The target was an ArnR1-like winged helix-turn-helix domain-containing protein from Enterobacterales, with this sequence: MKIGQRQQSILSAIYKNGGKFWPSCGIVWLNFSTTRTILDSLVKKRLLTDKGNCRYTITEKGKELGDPDRYFKELLNKQLKSRKRSS

The starting design was a 73-residue minibinder: QSELEIARRALQLFRLVAKRYGNSPEGVMFFHYVFRDKIREYLKRNRSLYSESEISEIERILDRFERKFRELQ

Predicted starting complex, target first:
């Protein structure tokens, strides 16, 4: 499953926040309204669960995609495979 | 793949990330949530593979993005 940059940012932030989002937890993409739109899109993809009252929890699939360690390793592996040769 | 070759490729990745994400609020936020801690961790674990000049470059990238992120808050 592929997610966009905004979705990845918010999902990874929630992952690092113990898998939870609530109002005023410190996770914001520009403003709260935009943040809510991103959160709802992640619920549609089953990466978050909507708990009501603007609260969300990360799913097991969300943890798989949201782990920044996995994302960073994938990018580094791509960089290694595309090696720049001398000349 | 030697450790030095991997280190050189990682530095190239850090430069590309800095260039790609440094000029928009969306990119700065993406860097903050996804790249910042991983780059810090990588540098800490592999510091001996880089020159002082390279270390300074990586630290300046991190400082620039942190400053930009604080400006968005």
């Amino acid at each position: 499953m592929k997610i966009g940059q905004r979705q990845q940012s918010i999902l990874s932030a929630i992952y690092k926040n113990g898998g939870k989002f609530w109002p005023s937890c410190g996770i914001v993409w520009l403003n709260f309204s935009t943040t809510r739109t991103i959160l709802d899109s992640l619920v549609k993809k089953r990466l978050l669960t909507d708990k009501g009252n603007c609260r969300y929890t990360i799913t097991e699939k969300g943890k798989e995609l949201g782990d920044p360690d996995r994302y960073f390793k994938e990018l580094l592996n791509k960089q290694l495979k595309s090696r720049k040769r001398s000349s | 793949q030697s450790e030095l070759e991997i280190a050189r490729r990682a530095l190239q990745l850090f430069r590309l990330v800095a260039k790609r994400y440094g000029n928009s609020p969306e990119g700065v936020m993406f860097f903050h949530y996804v790249f910042r801690d991983k780059i810090r961790e990588y540098l800490k674990r592999n510091r001996s593979l880089y020159s002082e000049s390279e270390i300074s470059e990586i630290e300046r990238i991190l400082d620039r993005f942190e400053r930009k992120f604080r400006e968005l808050q």

The site combined a target helix bearing Gln5, Arg6, Ser9 and Lys16, a loop around Trp29, and a largely hydrophobic helical surface formed by Tyr71, Phe72, Leu75, Leu76 and Leu80. The binder's first helix lay along that last surface, while its second helix reached all three regions. All structures and binding effects described here were computed, and only experiments could confirm them.

The first mutant changed binder Glu5 to Lys, at a first-helix position that formed a salt bridge with target Arg83. The reversal was predicted to be tolerated, with no real change, and Glu5 stayed. The lysine only grazed target Leu80, while binder Phe35 gained contact with target Phe72. The salt bridge apparently contributed little.

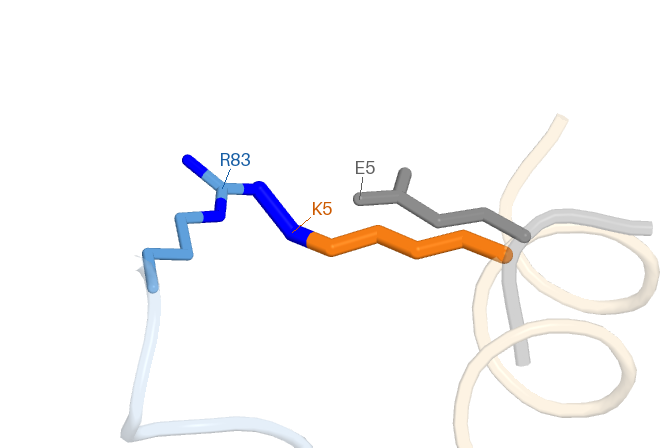
Binder Glu5 to Lys is shown with the old side chain in gray, the new one in orange and target Arg83 in blue. These views use one predicted model apiece and draw its polar contacts as dashes; only those that persist from model to model count as bonds in the text.

Binder Glu3 to Ser altered a first-helix residue with no lasting target contact. This mutation was predicted to be neutral and was not kept. Serine did not engage the target either, which probably explained the result, although binder Phe35 again picked up target Phe72.

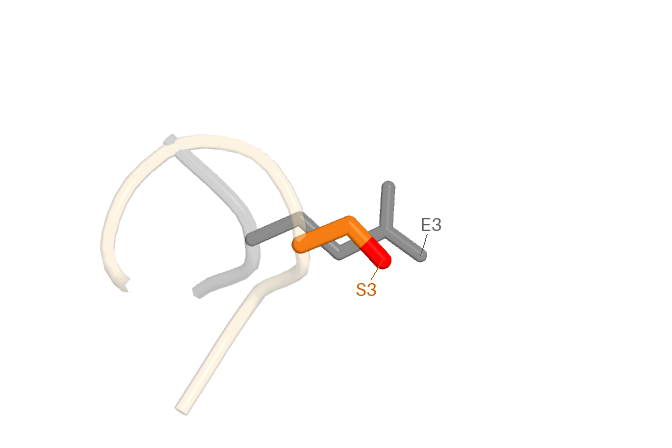
Binder Glu3 to Ser is shown, with no target residue near enough to draw.

In the second helix, binder Phe35 to Arg replaced a ring that rested against target Tyr71 and Leu75. The prediction was severely damaging. No reliable bound arrangement emerged, so there were no new contacts to interpret. A charged group was presumably a poor match for this hydrophobic patch.

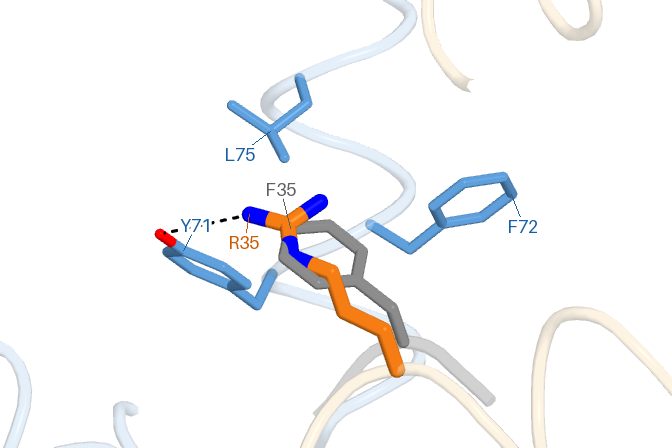
Binder Phe35 to Arg is shown with target Tyr71, Phe72 and Leu75.

At the binder's N-terminus, Gln1 to His changed a residue that only brushed target Leu80 and Arg83. The mutation was predicted to be advantageous, and this mutant became the working design. Histidine settled against target Leu80, suggesting that its flat ring offered the leucine a better packing surface than a flexible amide.

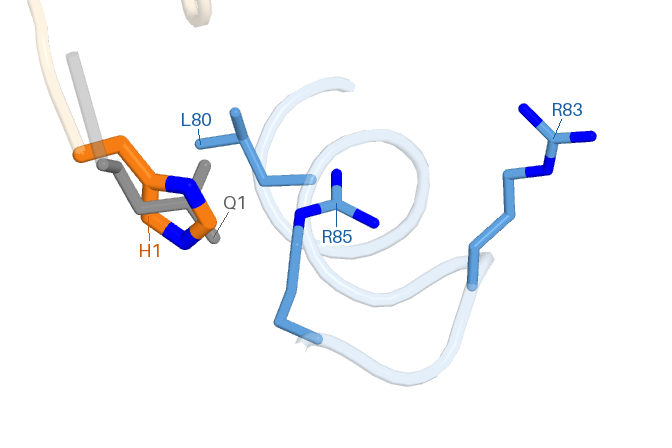
Binder Gln1 to His is shown with target Leu80, Arg83 and Arg85.

Next came binder Met29 to Tyr, where the second helix met target Trp29. Predicted to be advantageous, it joined His1 in the working design. Tyrosine kept the tryptophan contact and added a hydrogen bond to the backbone of target Leu30. New hydrogen bonds also linked the backbone of binder Phe30 to target Ser9, and binder Tyr33 to the backbone of target Val28, though binder Glu5 lost a salt bridge to target Arg85. A ring tipped with a hydroxyl likely suited a loop offering both aromatic surface and free backbone groups.

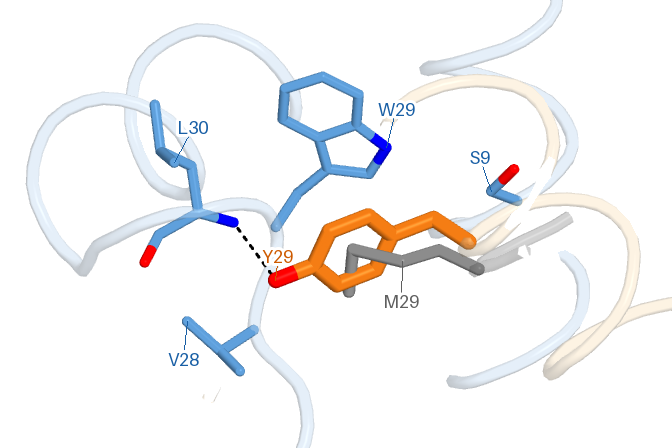
Binder Met29 to Tyr is shown with target Ser9, Val28, Trp29 and Leu30.

Binder Phe30 to Tyr added a hydroxyl to the neighboring ring, which sat among target Gln5, Gln8 and Tyr71. This was predicted to be strongly damaging. Tyrosine retained those partners and hydrogen-bonded to target Tyr71, but its backbone bond to target Ser9 disappeared. Accommodating the hydroxyl may have shifted a closely fitted residue.

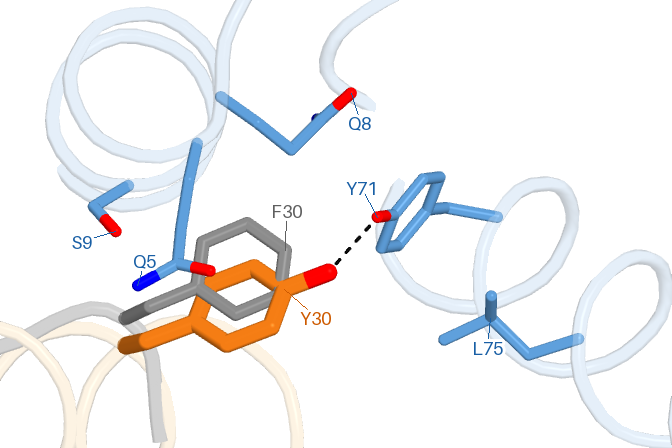
Binder Phe30 to Tyr is shown with target Gln5, Gln8, Ser9 and Tyr71.

Earlier in that helix, binder Glu26 to Ser removed a side chain that touched target Trp29 and formed a salt bridge with target Arg6. The change was predicted to be tolerated, without benefit, so Glu26 remained. Serine still met target Trp29 and hydrogen-bonded to target Gln5, perhaps offsetting the lost charge pair.

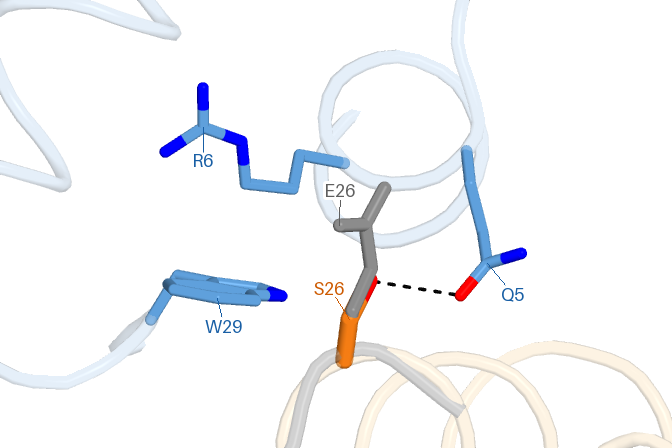
Binder Glu26 to Ser is shown with target Gln5, Arg6 and Trp29.

Binder Leu13 to Phe enlarged a first-helix residue nestled against target Leu75 and Leu76. The predicted effect was damaging. The ring additionally reached target Phe72 and Gln79, and binder Ile39 met target Phe72, but binder His1, Phe30 and Phe35 lost their respective contacts with target Leu80, Ser9 and Tyr71. Extra bulk here seemed to unsettle the wider interface.

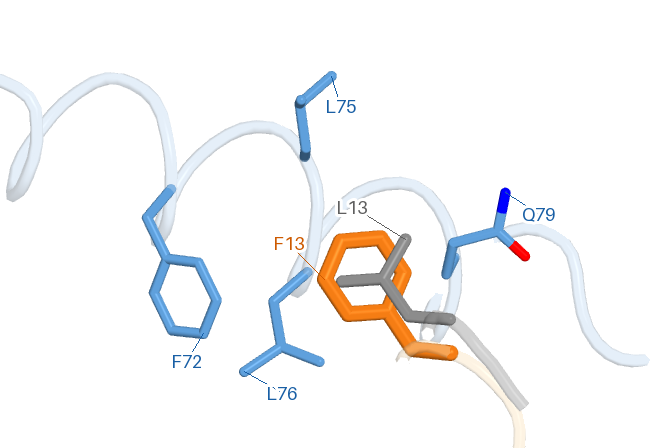
Binder Leu13 to Phe is shown with target Phe72, Leu75, Leu76 and Gln79.

Binder Phe30 to Ser took away the ring lying against target Gln5, Gln8 and Tyr71, a change predicted to be highly damaging. Serine hydrogen-bonded to target Ser9 through both backbone and side chain, but the packing was gone. Together with the tyrosine mutant, this suggested a need for a large, wholly nonpolar side chain.

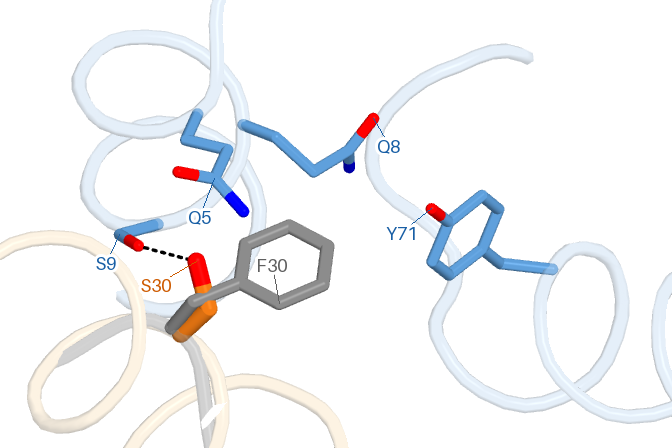
Binder Phe30 to Ser is shown with target Gln5, Gln8, Ser9 and Tyr71.

In the first helix, binder Ile6 to Met exchanged a residue that leaned on target Leu80. The mutation was predicted to be damaging. Methionine still touched that leucine, but binder His1 no longer did. The longer, more flexible chain may have disturbed their shared packing.

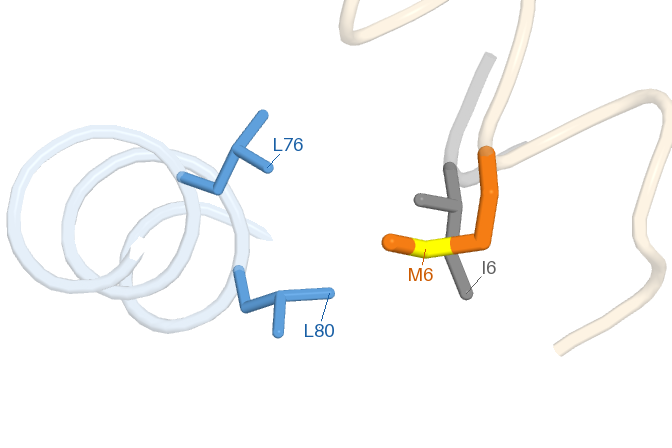
Binder Ile6 to Met is shown with target Leu76 and Leu80.

Binder Tyr29 to Lys replaced the residue that lay against target Trp29 and bonded to the backbone of target Leu30. A severely damaging effect was predicted, and the mutant could not be placed on the target with confidence. Lysine probably supplied less hydrophobic surface than tyrosine or methionine, while bringing positive charge toward the region of target Arg6.

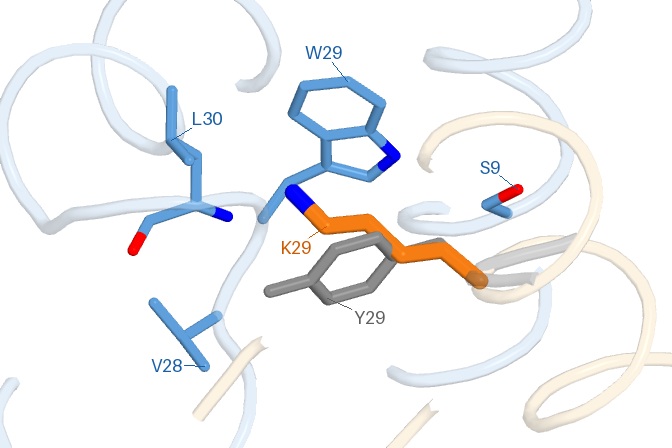
Binder Tyr29 to Lys is laid onto the earlier design's pose, with target Ser9, Val28, Trp29 and Leu30.

Binder Arg9 to Ala shortened a first-helix residue in contact with target Gln79 and Leu80. This was predicted to be advantageous and was carried into the working design. Alanine preserved both contacts, and binder Leu13 now reached target Phe72. The small, helix-favoring residue may have allowed closer seating, or relieved repulsion from the target's basic tail.

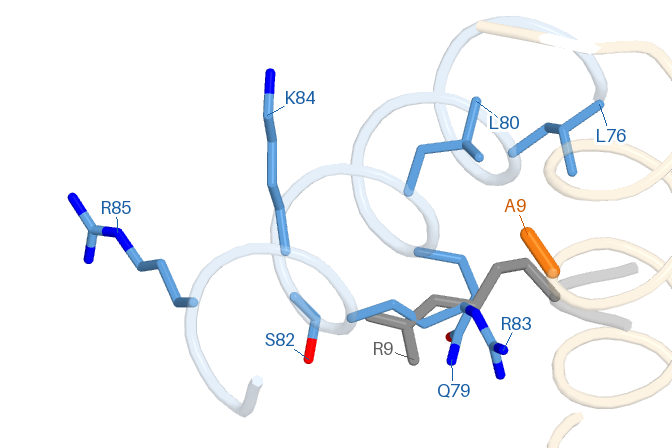
Binder Arg9 to Ala is shown with target Gln79, Leu80, Arg83, Lys84 and Arg85.

In the second helix, binder Lys38 to Gln altered a residue that touched target Pro68, Asp69 and Phe72 and formed a salt bridge with the aspartate. The prediction was advantageous, and the working design took on Gln38. Glutamine kept the same packing partners without the salt bridge, so the contacts did not explain the gain.

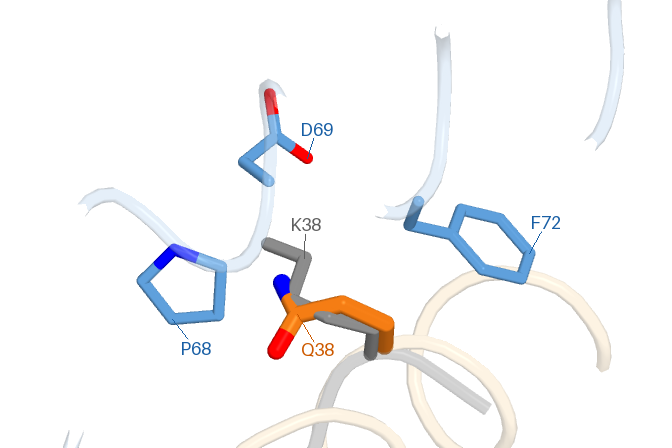
Binder Lys38 to Gln is shown with target Pro68, Asp69 and Phe72.

Binder Leu13 to Tyr revisited the leucine, now resting against target Phe72, Leu75 and Leu76. It was predicted to be damaging. Tyrosine contacted only target Leu75 and Gln79, and binder Ala9 lost touch with that glutamine. As with phenylalanine, an aromatic ring appeared to fit this space less well than leucine.

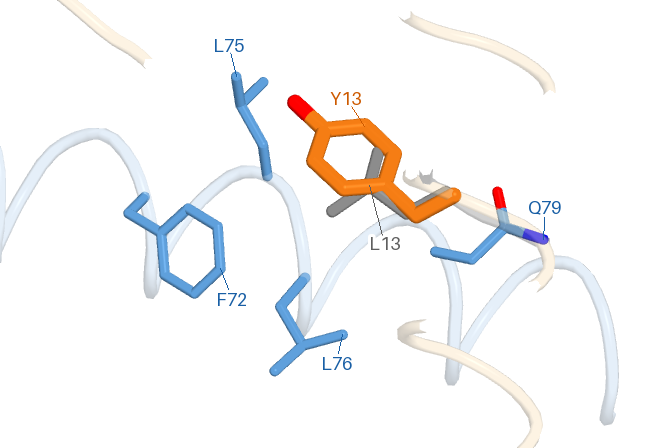
Binder Leu13 to Tyr is shown with target Phe72, Leu75, Leu76 and Gln79.

Binder Glu26 to Asp shortened the acidic partner of target Arg6, which also touched target Trp29. Predicted to be tolerated, it left the working design unchanged. Aspartate maintained both interactions, and in light of the serine result, neither length nor charge seemed critical here.

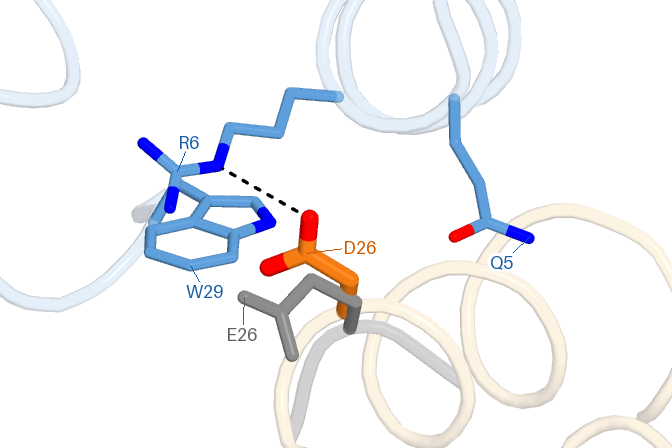
Binder Glu26 to Asp is shown with target Gln5, Arg6 and Trp29.

Binder Leu16 to Met changed a first-helix residue that scarcely reached target Gln79. The predicted effect was neutral, and leucine was retained. Methionine made the same glancing contact, as might be expected at the rim of an interface, while binder Val34 gained contact with target Gln8.

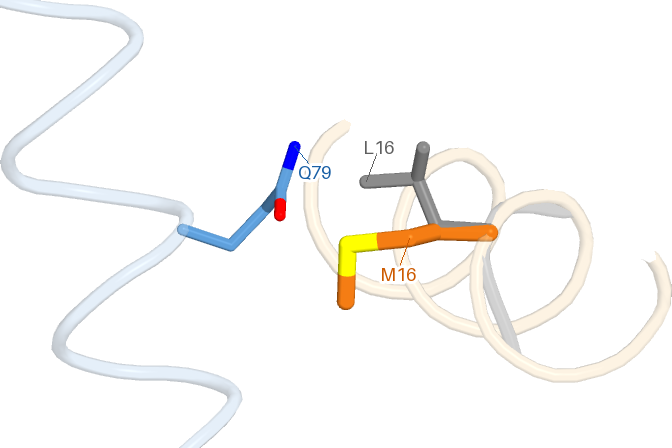
Binder Leu16 to Met is shown with target Gln79.

Binder Gln38 to Phe put a ring where glutamine had met target Pro68, Asp69 and Phe72. This mutation was predicted to be damaging. The ring lost the proline contact. Binder Phe35 and Asp37 gained packing against target Phe72 and Lys16, respectively, but binder Tyr42 left that phenylalanine and binder Tyr33 lost its backbone bond to that lysine. A rigid ring may have crowded a spot that accommodated the slimmer glutamine and lysine.

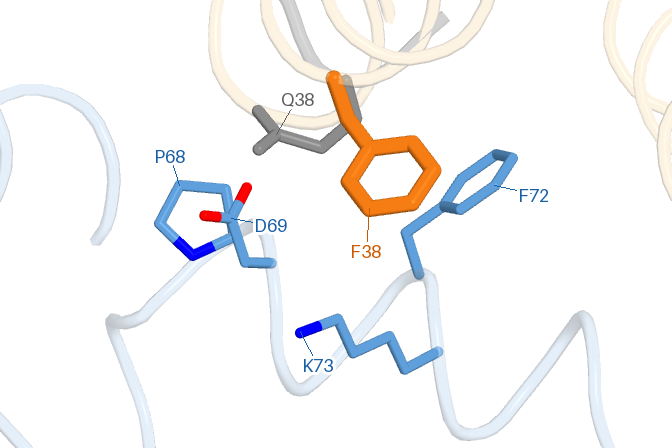
Binder Gln38 to Phe is shown with target Pro68, Asp69, Phe72 and Lys73.

Binder Tyr33 to Ile replaced a second-helix residue that lay against target Ser9 and Ala13 and hydrogen-bonded to target Lys16 and Val28. It was predicted to be tolerated but was not adopted. Isoleucine touched target Ser12 and Ala13 and kept the backbone bond to target Lys16. The binder's bonds to the backbone of target Val28 and Leu30 vanished, while binder Tyr29 and Phe30 closed onto target Ser9, possibly in compensation.

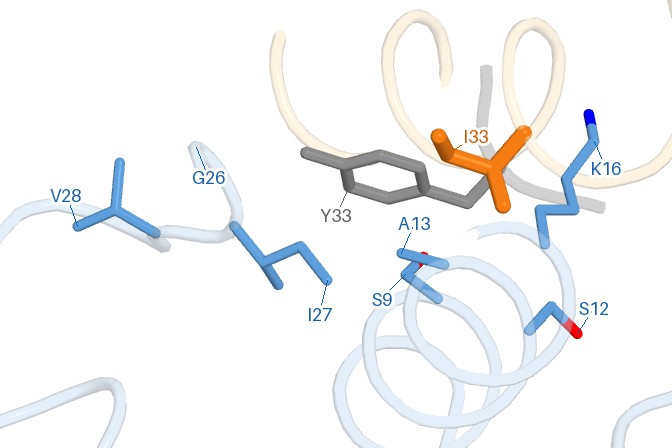
Binder Tyr33 to Ile is shown with target Ser9, Ser12, Ala13, Lys16 and Val28.

The best design, predicted to be far better than the start, combined Gln1 to His, Arg9 to Ala, Met29 to Tyr and Lys38 to Gln: HSELEIARAALQLFRLVAKRYGNSPEGVYFFHYVFRDQIREYLKRNRSLYSESEISEIERILDRFERKFRELQ

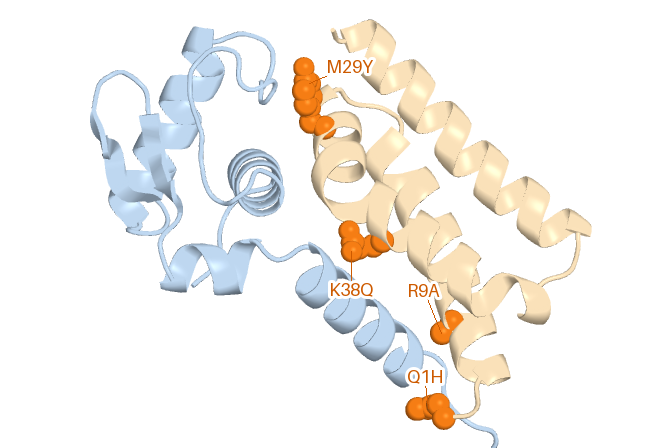
The final complex is shown with the target in pale blue, the binder in pale orange and the side chains that differ from the start as orange spheres.

Overall, the predictions favored an aromatic core on the binder's second helix: Phe30 and Phe35 around target Tyr71, and Tyr29 against target Trp29 with a hydrogen bond to the loop backbone. At binder position 38 they preferred neutral glutamine to lysine or phenylalanine. Along the target surface from Phe72 to Leu80, they favored the binder's aliphatic Ile6, Ala9 and Leu13, supported by His1. Binder positions 3, 5, 16, 26 and 33 accepted the substitutions tried, and none of the salt bridges that were removed appeared essential. The changes to avoid in the binder were, above all, positive charge at 29 or 35 and a hydroxyl-bearing residue at 30, followed by aromatic bulk at 13 or 38 and methionine at 6.